Editing a minibinder against a phosphopantetheine-binding protein

Target, a phosphopantetheine-binding protein from Pseudomonadota, or possibly one domain of it: SGEMETALARIWQNLLGLEQVGRHDHFFELGGHSLMIVSLIEELRRLGWQLDVRSVFVTPVLAEMAQAIQRDISAFIVPPNLIPEG

Starting binder, 93 residues: SIHDEMRAVIAEGSQEAIAKMLRKLLESEELRAVERAPPTKLVRIMLHQKDFFRDVLEEEDKMSPERKRRVFSAANDLLAFFLEFLEEFEAQQ

The site was a largely helical surface where the target's hydrophobic Phe28, Leu35, Val38, Val53, Phe57 and Val58 lay beside polar Ser34, Glu42 and Arg54. The binder met it with its fourth and fifth helices. The structures and binding effects described here, however plausible, were computed rather than measured. Each step edited the working design, meaning the best binder so far, and was judged against it.

1. Tyrosine went in place of Phe52, a fourth-helix residue that touched the target's Ser34, Leu35 and Phe57. Predicted binding was equivalent, so phenylalanine stayed. Tyrosine kept those neighbours and touched target Val38, but lost a backbone hydrogen bond to Ser34, which bonded to the binder's Asp55 instead. Either ring seemed to suit this patch.

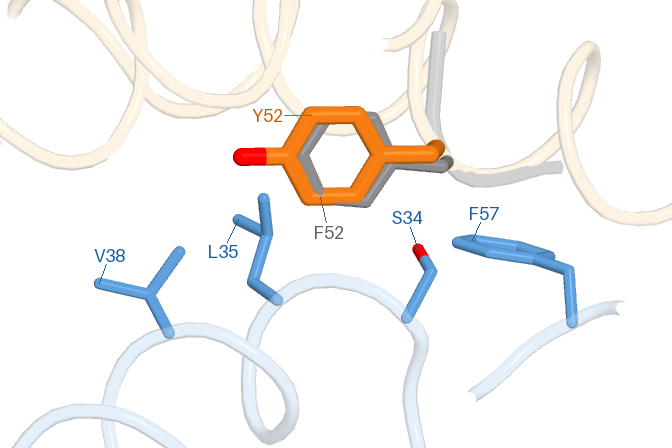
Tyrosine (orange) in place of Phe52 (gray), with target Ser34, Leu35, Val38 and Phe57 in blue. Each close-up shows one of several predicted models, with close polar atoms joined by dashes; the text goes by what most predictions agree on, which may be fewer bonds.

2. Arginine went in place of Lys41, which grazed target Val58 from the fourth helix. The computed verdict was a gain, and the edit was kept. Arginine hydrogen-bonded to the Val58 backbone, probably helped by its longer reach and its several hydrogen-bond donors.

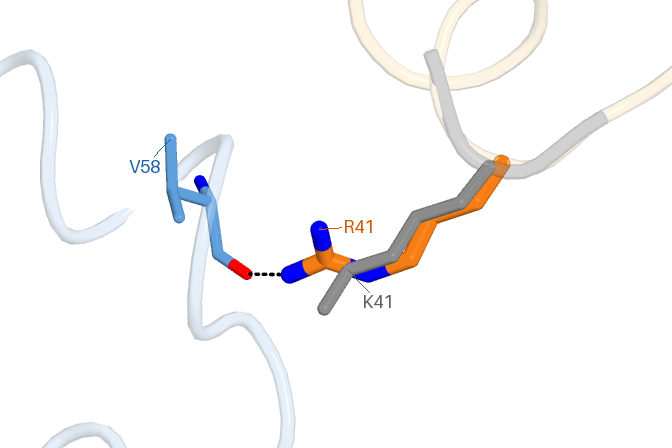
Arginine in place of Lys41, beside target Val58.

3. This step put tyrosine in place of Arg41, the partner of target Val58, and proline in place of Glu59, which lay against target Leu35. The complex was predicted to form far less readily, and both edits were dropped. No reliable pose emerged. Removing arginine or distorting the fourth helix with proline could each have been responsible.

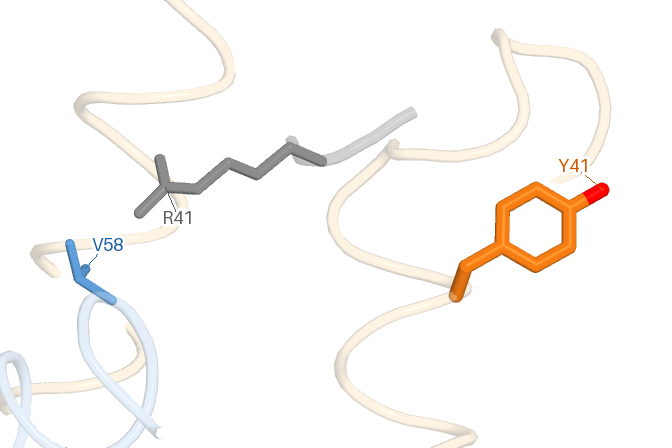
Tyrosine in place of Arg41, overlaid on the earlier pose near target Val58.

4. Glutamine was tried in place of Arg41, again opposite the target's Val58 backbone. Carrying it, the binder was expected to bind far worse, so arginine remained. The variant could not be placed with confidence. Since lysine had served without the hydrogen bond, positive charge may also have mattered here.

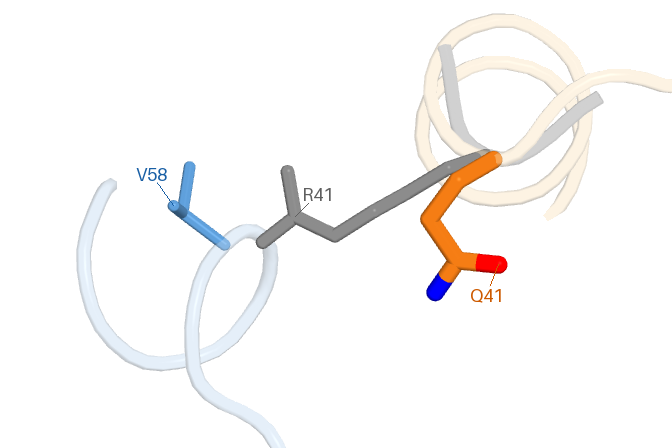
Glutamine in place of Arg41, overlaid on the earlier pose near target Val58.

5. Leucine went in place of His48, which rested on the target's Phe28 and Phe57 from the fourth helix. Predicted affinity sank far below that of the working design, and histidine stayed. Leucine found no lasting contact, the pose shifted, and binder Phe52 lost its hold on target Phe57 and its hydrogen bond to Ser34. A flat ring probably fitted the aromatic pair better than a branched chain.

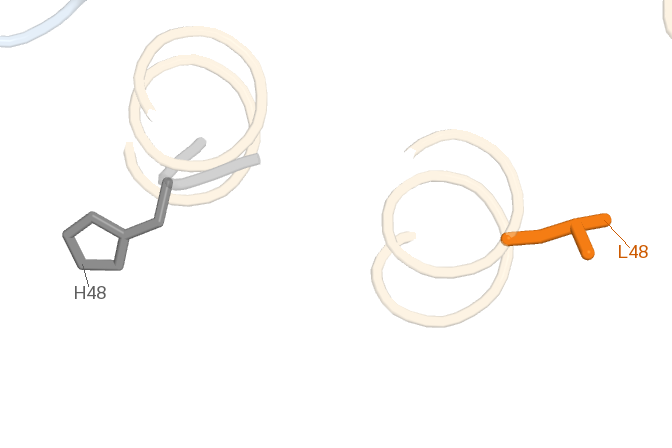
Leucine in place of His48, with the old binder overlaid on the new pose and no target residue near enough to draw.

6. The fifth helix received histidine in place of Asp77, which skimmed target Val53, and aspartate in place of Phe81, which leaned on target Arg54. Together they severely impaired modelled binding and were discarded. His77 still only skimmed Val53, while Asp81 formed a salt bridge with Arg54. That pairing may not have repaid the loss of hydrophobic surface, though neither edit was tested alone.

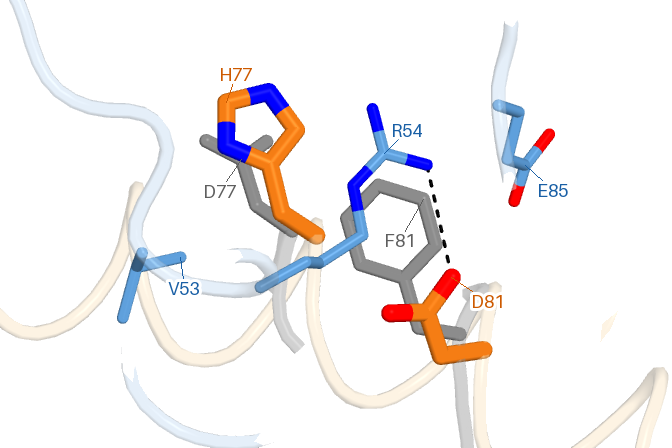
Aspartate in place of Phe81 and histidine in place of Asp77, with target Val53, Arg54 and Glu85.

7. Serine went in place of Phe52, which in the working design covered target Ser34, Leu35, Val38 and Phe57. This produced far looser predicted binding and was rejected. No dependable pose was found, but small, polar serine presumably could not cover the patch as either ring had.

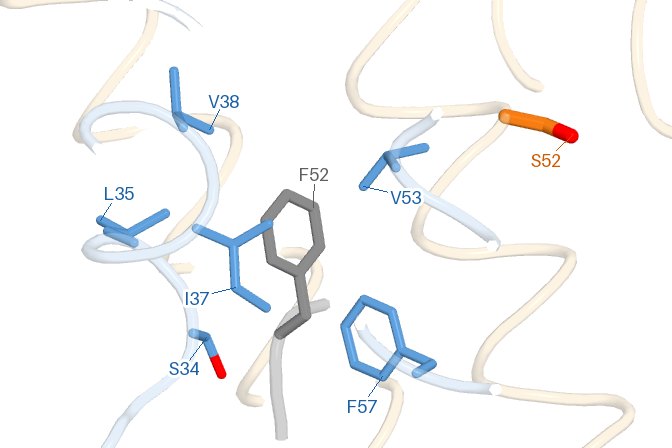
Serine in place of Phe52, overlaid on the earlier pose near target Ser34, Leu35, Val38 and Phe57.

8. Isoleucine went in place of Leu78, a fifth-helix residue set against target Val53 and Phe57. The computed verdict was neutral, and leucine stayed. Isoleucine held both contacts, suggesting that different branching was tolerated at the same size and hydrophobicity.

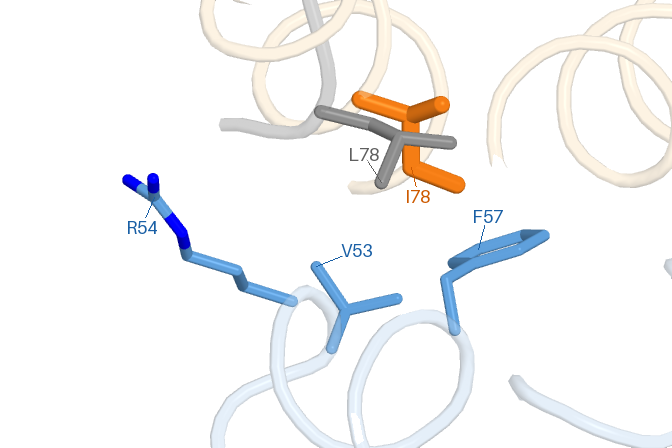
Isoleucine in place of Leu78, with target Val53, Arg54 and Phe57.

9. Tyrosine was put in place of Phe81, the neighbour of target Arg54. The complex was predicted to form about as readily, leaving the working design unchanged. Tyrosine kept that contact and hydrogen-bonded to target Asp52, perhaps merely replacing bonds that both groups could make with water.

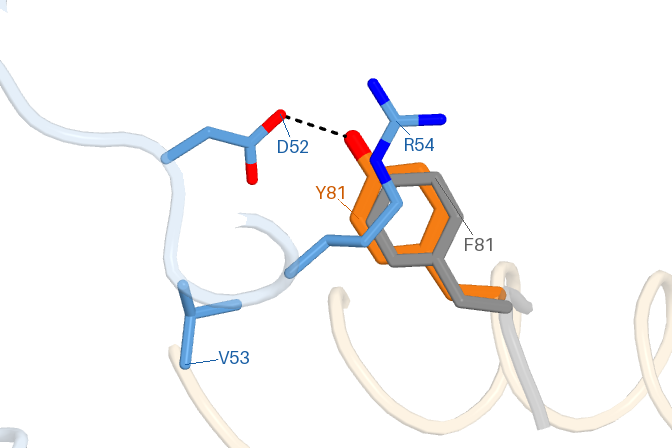
Tyrosine in place of Phe81, with target Asp52, Val53 and Arg54.

10. Tyrosine went in place of Leu78, against target Val53 and Phe57. With this edit the binder was expected to bind much worse, so leucine was retained. The pose was uncertain. A bulky ring with a polar tip probably did not fit where leucine and isoleucine had.

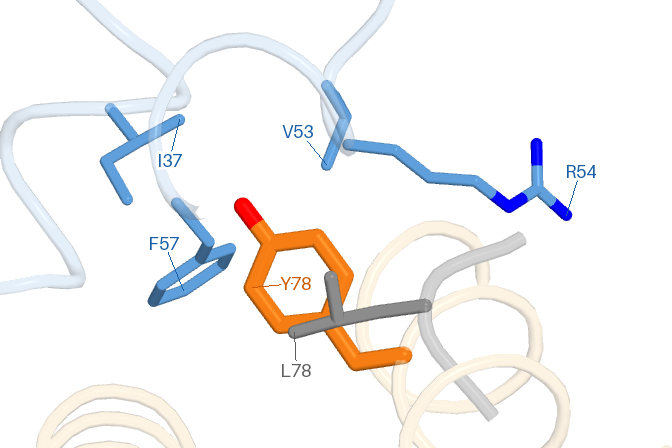
Tyrosine in place of Leu78, with target Ile37, Val53, Arg54 and Phe57.

11. Glutamine went both in place of Met63, a loop residue brushing target Leu35, and in place of Leu78, on target Val53 and Phe57. Computed affinity fell steeply, and neither edit was kept. Both glutamines preserved those contacts, but binder Phe52 came away from target Leu35 and Val38. Burying a polar amide at position 78 was a plausible cause, although the loop edit could have contributed.

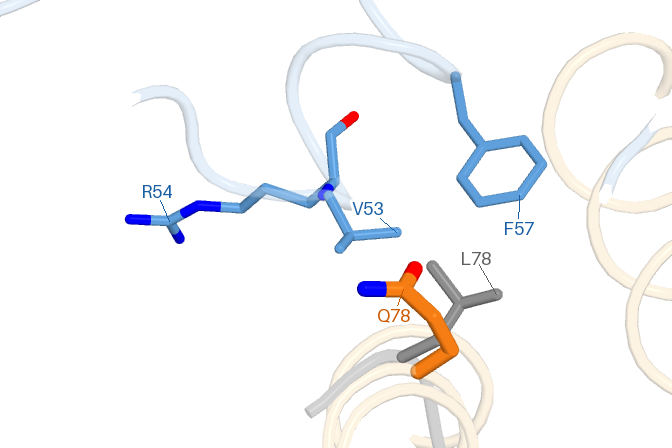
Glutamine in place of Leu78, with target Val53, Arg54 and Phe57.

12. Leucine was tried in place of Phe81, alongside target Arg54. It improved predicted binding and entered the working design. Leucine still lay against Arg54, and binder Phe52 lost its backbone hydrogen bond to target Ser34, so the contacts did not explain the gain.

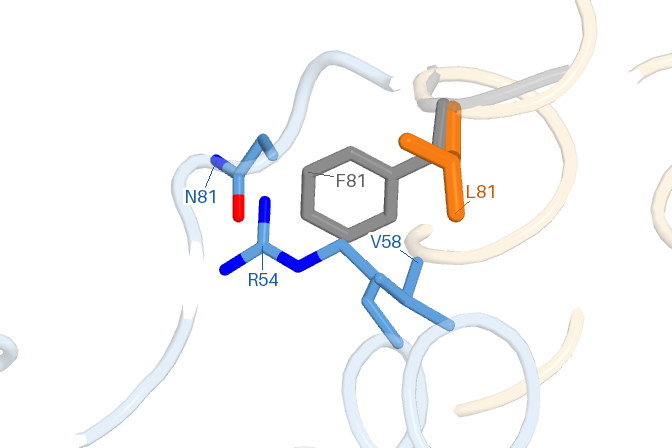
Leucine in place of Phe81, with the old binder overlaid on the new pose near target Arg54, Val58 and Asn81.

13. Leucine went in place of Arg67, which hydrogen-bonded from the fifth helix to the target's Leu35 backbone. Modelled binding was equivalent, and arginine stayed. Leucine gave up that bond and only brushed target Val38, suggesting that the bond had contributed little.

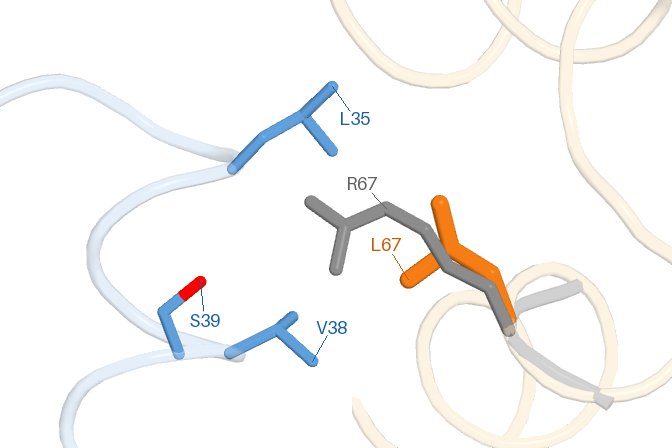
Leucine in place of Arg67, with target Leu35, Val38 and Ser39.

14. This step put leucine in place of Ile45, a fourth-helix contact of target Phe57, and tryptophan in place of Asp77, which lightly touched target Val53 and Arg54. The predicted verdict was a heavy loss, and both were dropped. No trustworthy pose emerged, and altered packing at position 45 could not be separated from added bulk at 77.

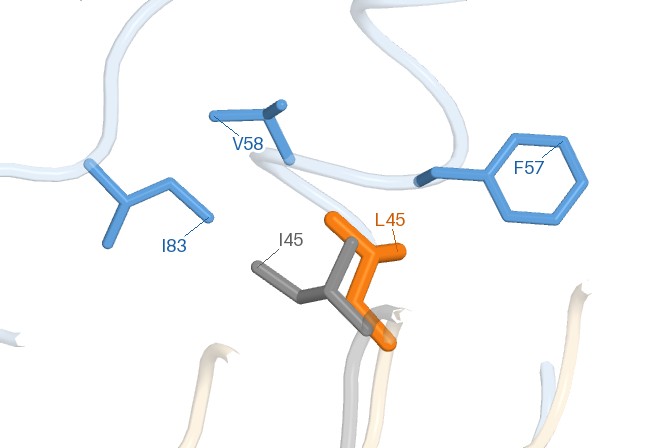
Leucine in place of Ile45, overlaid on the earlier pose near target Phe57, Val58 and Ile83.

15. Glutamate went in place of Ala74, which touched target Val53 from the fifth helix. The complex was predicted to form far less readily, so the edit was set aside. The binder had no convincing placement, possibly because a charge is costly to bury against hydrophobic side chains.

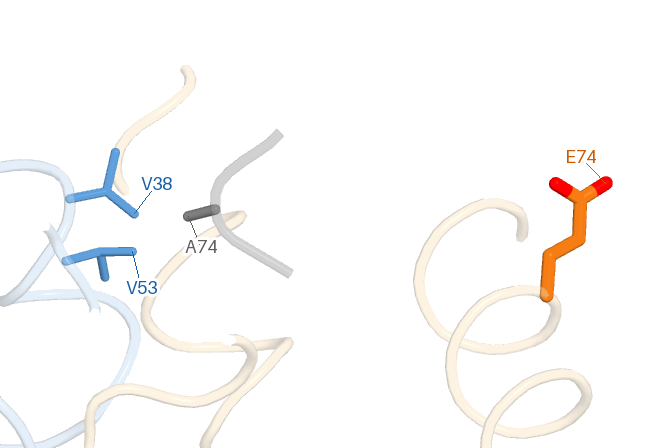
Glutamate in place of Ala74, overlaid on the earlier pose near target Val38 and Val53.

16. Tyrosine went in place of Leu42, a fourth-helix residue without persistent target contact. Carrying it, the binder was expected to bind like the working design, which stood unchanged. Tyrosine found no steady partner either, which probably explained the indifference.

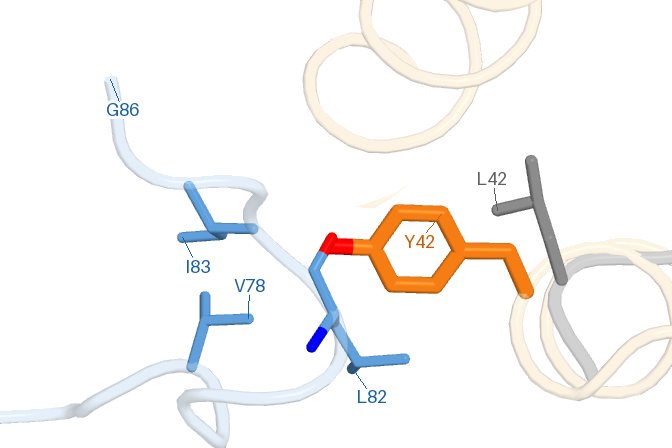
Tyrosine in place of Leu42, with target Val78, Leu82, Ile83 and Gly86.

17. Glutamate went in place of Ala11, a first-helix residue with no stable target contact, and leucine in place of Ala74, on target Val53. Predicted affinity rose, and both edits were kept. Glu11 stayed out of steady contact, while Leu74 reached target Val38 and Ile41 as well as Val53. Target Glu42 traded its contact with binder Arg70 for a salt bridge with Arg67. Fuller hydrophobic packing at position 74 was a likely reason, although the edits were not tested separately.

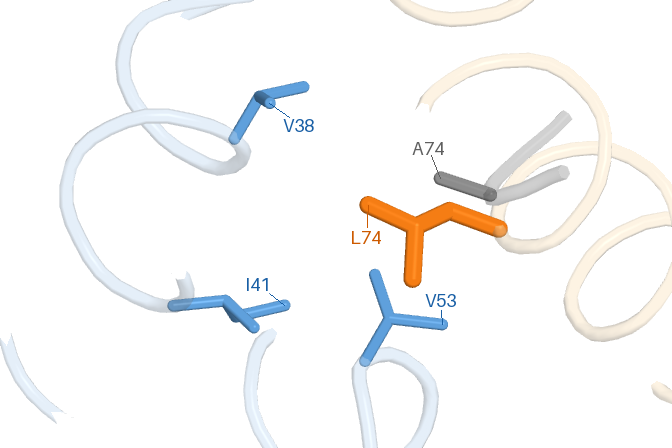
Leucine in place of Ala74, with target Val38, Ile41 and Val53.

The best design carried Glu11, Arg41, Leu74 and Leu81, had a confidently modelled interface, and was predicted to bind far better than the starting binder: SIHDEMRAVIEEGSQEAIAKMLRKLLESEELRAVERAPPTRLVRIMLHQKDFFRDVLEEEDKMSPERKRRVFSLANDLLALFLEFLEEFEAQQ

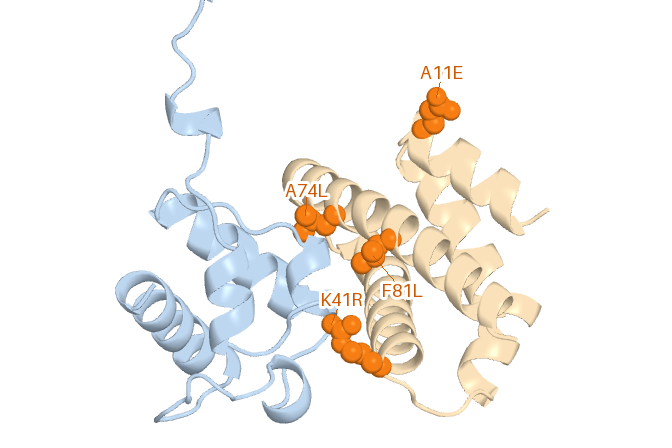
The final complex, with the target pale blue, the binder pale orange and the changed side chains as orange spheres.

The predictions favored a binder that covered the target's hydrophobic face with closely fitting side chains: an aromatic ring at binder position 52, histidine at 48, leucine or isoleucine at 78 and, on the evidence of a paired edit, leucine at 74. They also preferred arginine at 41, reaching the target's Val58 backbone, and leucine over a ring at 81, beside target Arg54. They disfavored glutamine at 41, leucine at 48, serine at 52, tyrosine at 78 and a negative charge at 74. A new hydrogen bond or salt bridge did not by itself ensure tighter predicted binding.